The surface this binder covered, on a bacterial periplasmic beta-glucosidase, was a stretch of beta strands bordered by loops and a short helix. Isoleucine, leucine and phenylalanine side chains lay on the strands among charged and polar neighbors, while the loops supplied a histidine and tyrosines.

The target sequence: MSYTQFKFGNLRLEKSRIKTGGTTRVKVDVTNKGTRAGDEIVQLYIRDKVSSVTRPVKELKGFKRVSLKPKETKTVILDIGKEQLAFHNIDYKYVVEPGEFDIMVGNSSRDEDLLKTTLTVN

The starting design, a 67-residue minibinder with two helices: DESLSSEERKIRRRIKIIEEIRYYIRLLEQLIELFKSTKSKRNRKAIIEMMIDIIKQLIRLIRMLLQ

Folding the sequences together gives this model.
């Protein structure tokens, strides 16, 4: 997609199913494919697939800078909890609704630059 | 919540919107600090694009607060 030094892979959740009020972590492997050391900024976007009051739009919920030597791979970990999942529902509560959330990680907000996995909250 | 009046529900909604605004302000502050410590032109551009995304969310939340 982009002409890039860094490659993202192996997007995964520690727990792919949590209860409301629960937490999990999303993990992604970032590899420096280049010949120079450098930094990448890992971006976390979340979209509630079925929102009762908001449009199903991805929102930036976290980010981390990772430094990588040539050919080095590191696993980057980002926390997902109430602050990342909650929103104002139709009943005026700031809650984490049960349902499915797209968890998207990459180096831009563009869909083609993001790996995606699904978190189920029940 | 069954006992809450219409006015009480409006106030609680506004407080929660303000909490969400504060969360995004904290992210924006973190991005400003990240930008200051970033030399790469490519990464600086990515940080600015993230700031713009957050500012758009803040504008949307402020509009909701004022409705």
């Amino acid at each position: 997609m982009s002409y890039t030094q860094f490659k993202f892979g192996n997007l995964r959740l520690e727990k792919s199913r949590i209860k409301t009020g629960g937490t999990t972590r999303v993990k992604v492997d970032v590899t420096n494919k280049g010949t120079r050391a450098g930094d990448e900024i890992v971006q976390l976007y979340i979209r509630d697939k079925v929102s009762s009051v908001t449009r199903p739009v991805k929102e930036l919920k976290g980010f981390k800078r990772v430094s990588l030597k040539p050919k080095e791979t590191k696993t980057v970990i980002l926390d997902i909890g109430k602050e990342q999942l909650a929103f104002h529902n139709i009943d005026y509560k700031y809650v984490v609704e049960p349902g499915e959330f797209d968890i998207m990680v990459g180096n831009s907000s563009r869909d083609e630059d993001l790996l995606k996995t699904t978190l189920t909250v029940n | 919540d069954e006992s809450l009046s219409s006015e009480e529900r409006k106030i609680r909604r506004r407080i929660k919107i303000i909490e969400e605004i504060r969360y995004y302000i904290r992210l924006l502050e973190q991005l400003i600090e990240l930008f200051k410590s970033t030399k790469s032109k490519r990464n600086r551009k990515a940080i600015i694009e993230m700031m713009i995304d957050i500012i758009k969310q803040l504008i949307r939340l402020i509009r909701m607060l004022l409705q």

Every structure and outcome here reflects how a computational model saw the interface, and none came from an experiment.

At the start, the binder's L31, L34, I47, M50 and I54 covered the hydrophobic patch formed by the target's I41, L60 and F63, with hydrogen bonds and salt bridges around it. Each variant was built on the best design so far, called the baseline, and compared with it.

The first variant changed I to S at position 17 and M to F at position 50, producing a large loss in predicted binding. I17, in the binder's first helix, had no stable contact, but M50, in the second, rested against the target's Q43, L60 and F63. The variant could not be placed reliably on the target. A rigid ring may have fitted poorly where flexible methionine had been.

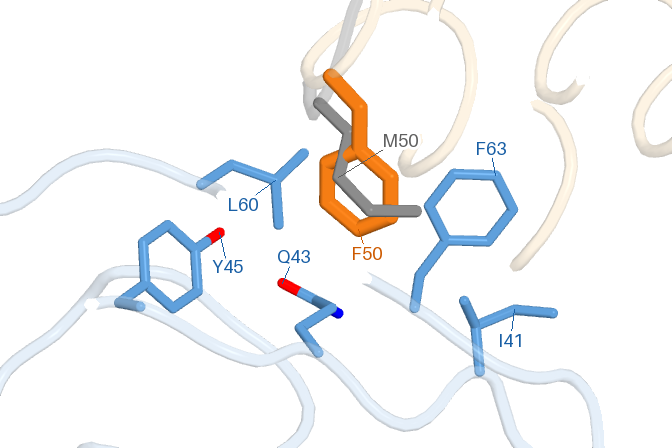
M to F at position 50 beside target Q43, L60 and F63, with the old side chain gray, the new one orange and target residues blue. These views use one predicted model apiece and draw its polar contacts as dashes; the description keeps to bonds found in a majority of the models.

Replacing L with F at position 31 and I with W at position 47 made predicted binding much weaker. The original side chains, one from each helix, had touched target F63 and I41, respectively. No convincing complex emerged, which suggested that the extra bulk crowded the patch, although either replacement could have been responsible.

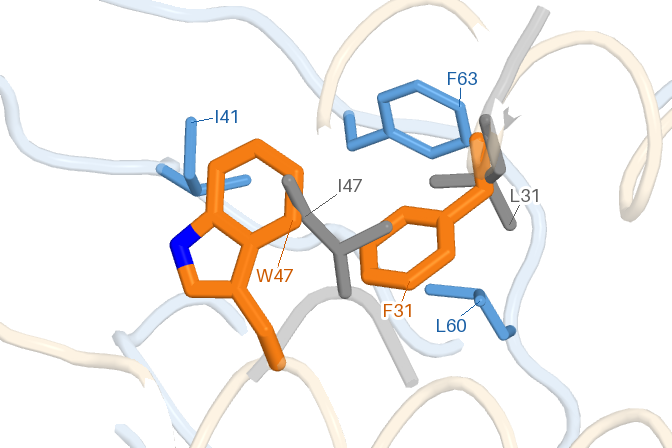
L to F at position 31 and I to W at position 47, near target I41, L60 and F63.

The predicted effect of L to N at position 27 and M to R at position 50 was a steep reduction in binding. The binder's L27 had grazed target L60, K61 and F63. Both replacements brought polar groups to a largely oily surface, a plausible reason why the binder's placement became uncertain.

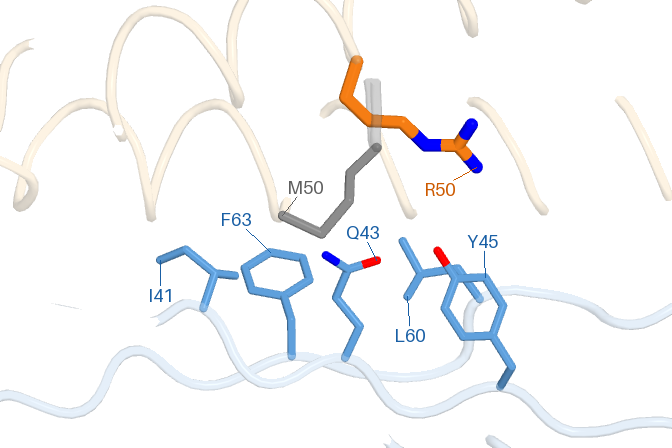
M to R at position 50, near target Q43, L60 and F63.

With R to I at position 13, Q to W at position 30 and N to Y at position 43, the binder was expected to bind far less tightly. Its R13 had no lasting contact, Q30 lay against target F63, and N43 touched target I41 while hydrogen bonding to the backbone of target D39. Tyrosine may have been too large to preserve that bond, but no dependable structure showed the cause.

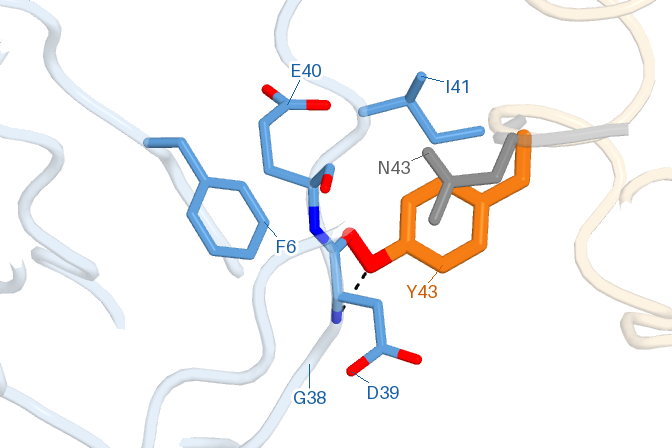
N to Y at position 43, near target D39, E40 and I41.

Introduced into the baseline, K to L at position 16 and Y to L at position 23 produced no net change in predicted binding. L16 kept the contact with target H88 and also reached target K93 and Y94. L23 still touched target E83 but lost tyrosine's hydrogen bond to the target's K61 backbone. These effects may have canceled, and neither replacement was kept.

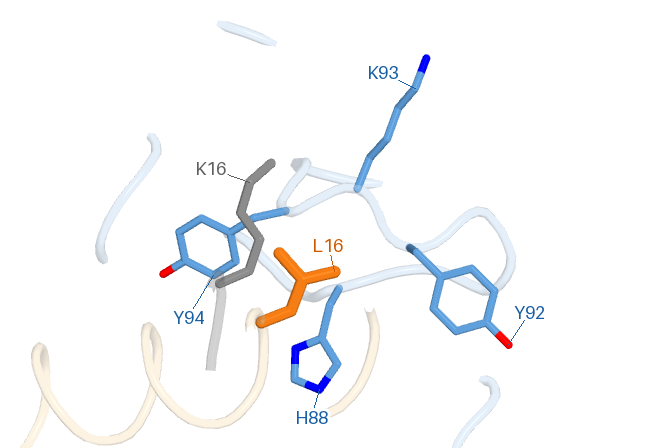
K to L at position 16, near target H88, K93 and Y94.

Changing K to F at position 16, M to D at position 50 and R to E at position 60 made modelled binding far weaker. No reliable arrangement was found. Aspartate would have put a charge against the hydrophobic patch, and glutamate would have turned a salt bridge with target E59 into likely repulsion.

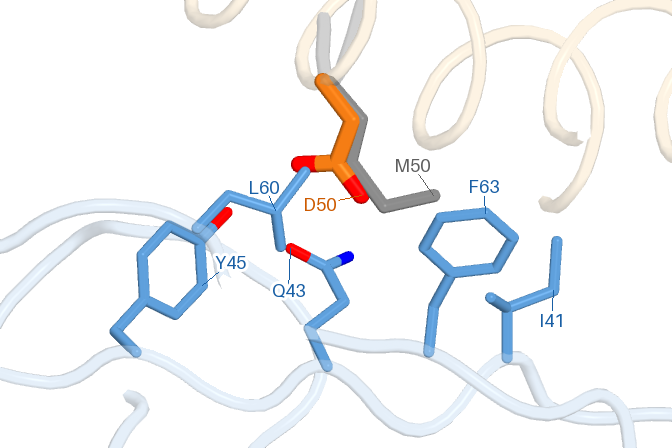
M to D at position 50, overlaid on the earlier design's pose, near target Q43, L60 and F63.

For R to F at position 9, E to Q at position 20 and M to N at position 50, the computed effect was a large reduction in binding. The binder's R9 had no regular partner, and neutralizing its E20 might have eased repulsion from target E59. Yet the complex became uncertain, perhaps because short, polar asparagine could not stand in for methionine.

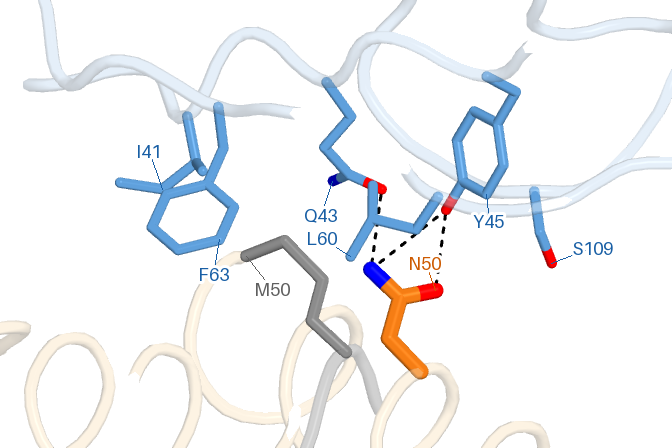
M to N at position 50, near target Q43, L60 and F63.

With D to T at position 1, R to G at position 9 and L to R at position 27, much looser binding was predicted. Positions 1 and 9 still lacked steady contacts, while R27 brushed only target F63. The binder's K16 also lost target H88, and its I47 lost target I41, hinting that a long, charged side chain at 27 unsettled the wider interface.

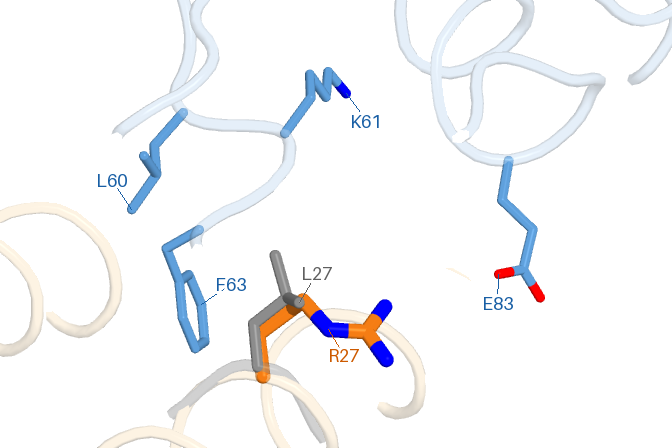
L to R at position 27, near target L60, K61 and F63.

Introducing Y to F at position 23 and M to L at position 50 left predicted binding about the same. F23 lay against target K61 and E83 without the former hydrogen bond, and L50 retained target Q43 and L60 but not F63. Other contacts came and went. Leucine seemed an acceptable hydrophobic substitute, but the baseline stayed unchanged.

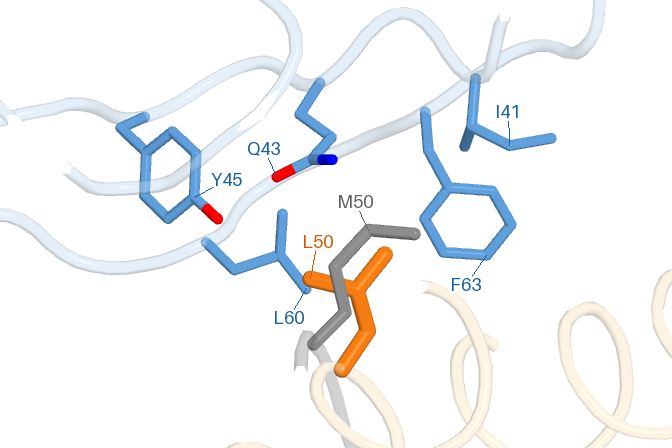
M to L at position 50, near target Q43, L60 and F63.

Together, I to T at position 17, Y to H at position 23 and Q to D at position 30 made predicted binding much weaker. T17 found no steady partner, H23 only skimmed target E83, and D30 hardly reached target F63. The binder's I47 also lost target I41. Thinner packing along the first helix was a likely contributor.

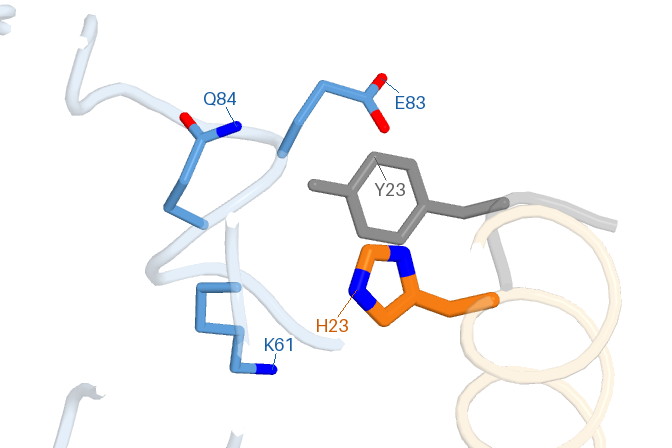
Y to H at position 23, near target K61, E83 and Q84.

The modelled effect of I to H at position 17, R to K at position 26 and Q to W at position 30 was neutral, and none was retained. H17 made no stable contact, K26 lost the salt bridge to target E83, and W30 stayed against target F63. That bridge appeared dispensable, and tryptophan alone seemed unlikely to explain the earlier loss in which it featured.

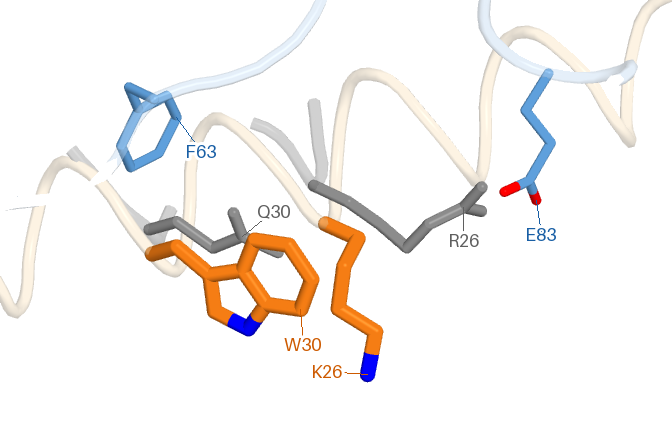
Q to W at position 30 and R to K at position 26, near target F63 and E83.

With Y to L at position 23 and Q to H at position 57, the binder was expected to bind about as tightly. L23 gave up the bond to the target's K61 backbone but touched target E83 and Y94. H57 turned a glancing contact with target E59 into a hydrogen bond, possibly compensating. The starting design remained the baseline.

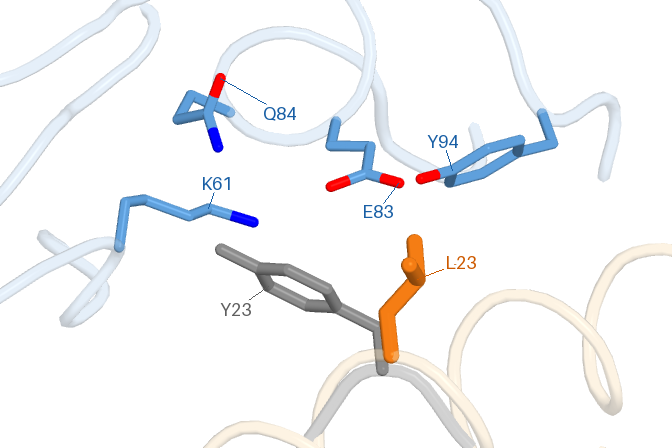
Y to L at position 23, near target K61, E83 and Y94.

Replacing N with S at position 43 and M with L at position 50 produced a loss in predicted binding. S43 still touched target I41 but no longer bonded to the target's D39 backbone, and L50 again lost target F63. The binder's Y24 also lost its bond to target K61, and its L34 left target I41. Since L50 had been tolerated before, the shorter serine was the likelier cause.

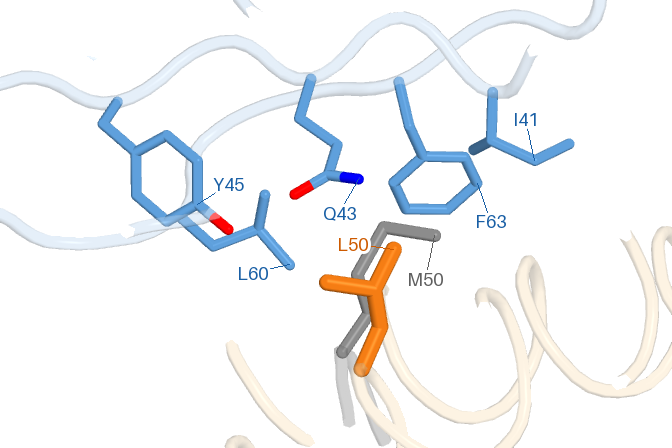
M to L at position 50, near target I41, Q43, L60 and F63.

Changing R to Y at position 26 and M to L at position 64 made predicted binding stronger, and this variant became the baseline. The local contacts explained little: Y26 lost the salt bridge to target E83, and L64 merely brushed target Y92. Elsewhere, the binder's E20 gained a salt bridge to target K61 and its Q67 a hydrogen bond to target Y92, while its K16 left target H88. The helices may have settled differently.

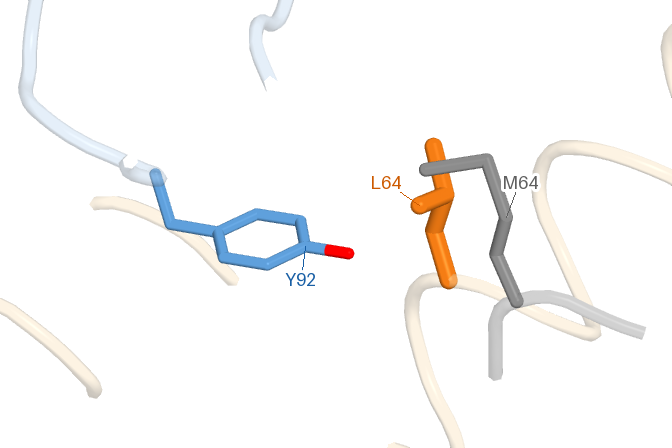
M to L at position 64, near target Y92.

Judged against this new baseline, the effect of R to I at position 13 and M to Q at position 50 was a sharp reduction in predicted binding. The binder's R13 had by now come to lie against target Y92 and Y94, so both replacements altered interface residues. The model gave no trustworthy placement from which to separate their effects.

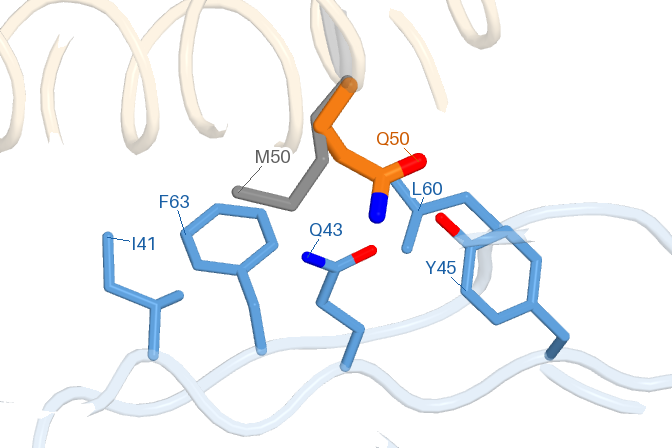
M to Q at position 50, overlaid on the earlier design's pose, near target Q43, L60 and F63.

With M to Q at position 50 and Q to R at position 57, the binder was expected to bind far less tightly. Its Q57 had rested on target E59, and again the new complex was uncertain. Glutamine is close to methionine in size, so its presence in both losses pointed toward polarity as the problem.

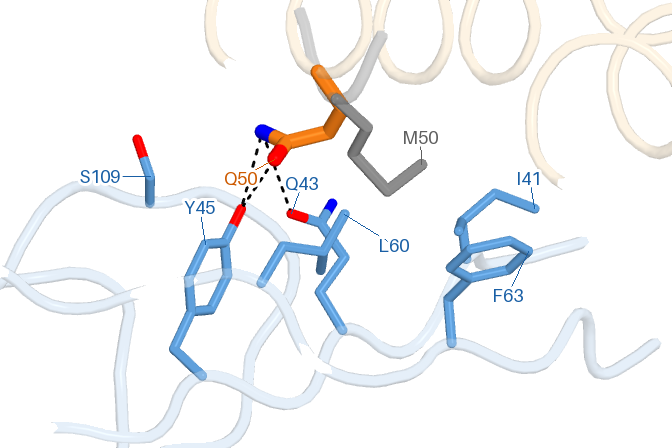
M to Q at position 50, near target Q43, Y45, L60 and F63.

Introduced into the baseline, R to M at position 13, K to H at position 16 and D to I at position 53 produced a gain in predicted binding, and all were kept. M13 held on to target Y92 but lost Y94, while H16 traded target Y94 for a faint touch on H88. Where D53 had only grazed target Y45 and S109, I53 packed against target Y45 and L60. The binder's Q57 gained a bond to the target's L60 backbone, although its E20 lost the salt bridge. Wider hydrophobic coverage at 53 was a plausible explanation, but no variant isolated it.

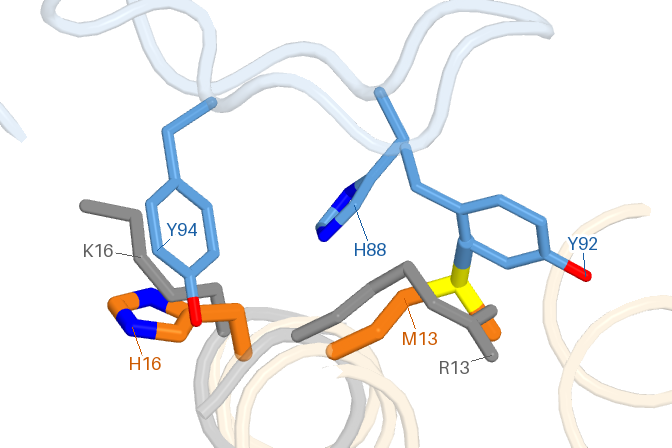
R to M at position 13 and K to H at position 16, near target H88, Y92 and Y94.

That variant was the best overall, with far better predicted binding than the start. It carried M13, H16, Y26, I53 and L64.

The final sequence: DESLSSEERKIRMRIHIIEEIRYYIYLLEQLIELFKSTKSKRNRKAIIEMMIIIIKQLIRLIRLLLQ

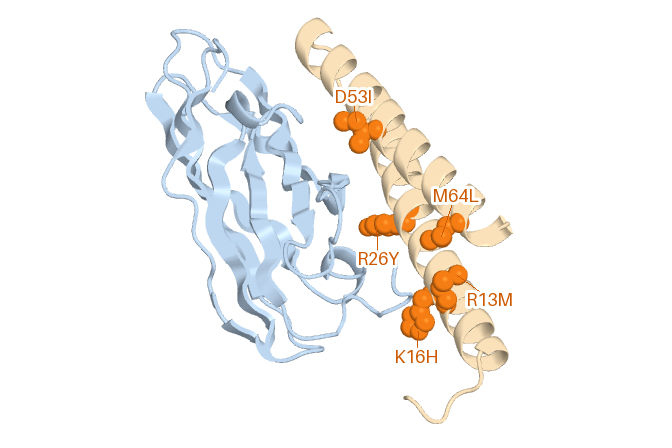
The final complex, with the target pale blue, the binder pale orange and side chains that differ from the start as orange spheres.

The predictions favored a binder that covered the target's I41, L60 and F63 with nonaromatic hydrophobic side chains: leucine at 27, 31 and 34, isoleucine at 47 and 54, and methionine at 50, where leucine could be tolerated. In the best design, I53 extended this coverage to target Y45, while M13 and L64 met the target's loop residues Y92 and H88.

Around that center, they favored well-matched polar partners: binder N43 for the target's D39 backbone, R42 for target E40, S37 and T38 for target R65, and Y24, Q57 and R60 for the target's E59 to K61 stretch. Binder positions 16, 23, 26 and 30 accepted some variety. The things to avoid, inferred from replacements made in combination, were polar, charged or aromatic side chains at 50, polar or charged ones at 27, added bulk at 31 and 47 together, and losing the backbone hydrogen bond made by N43.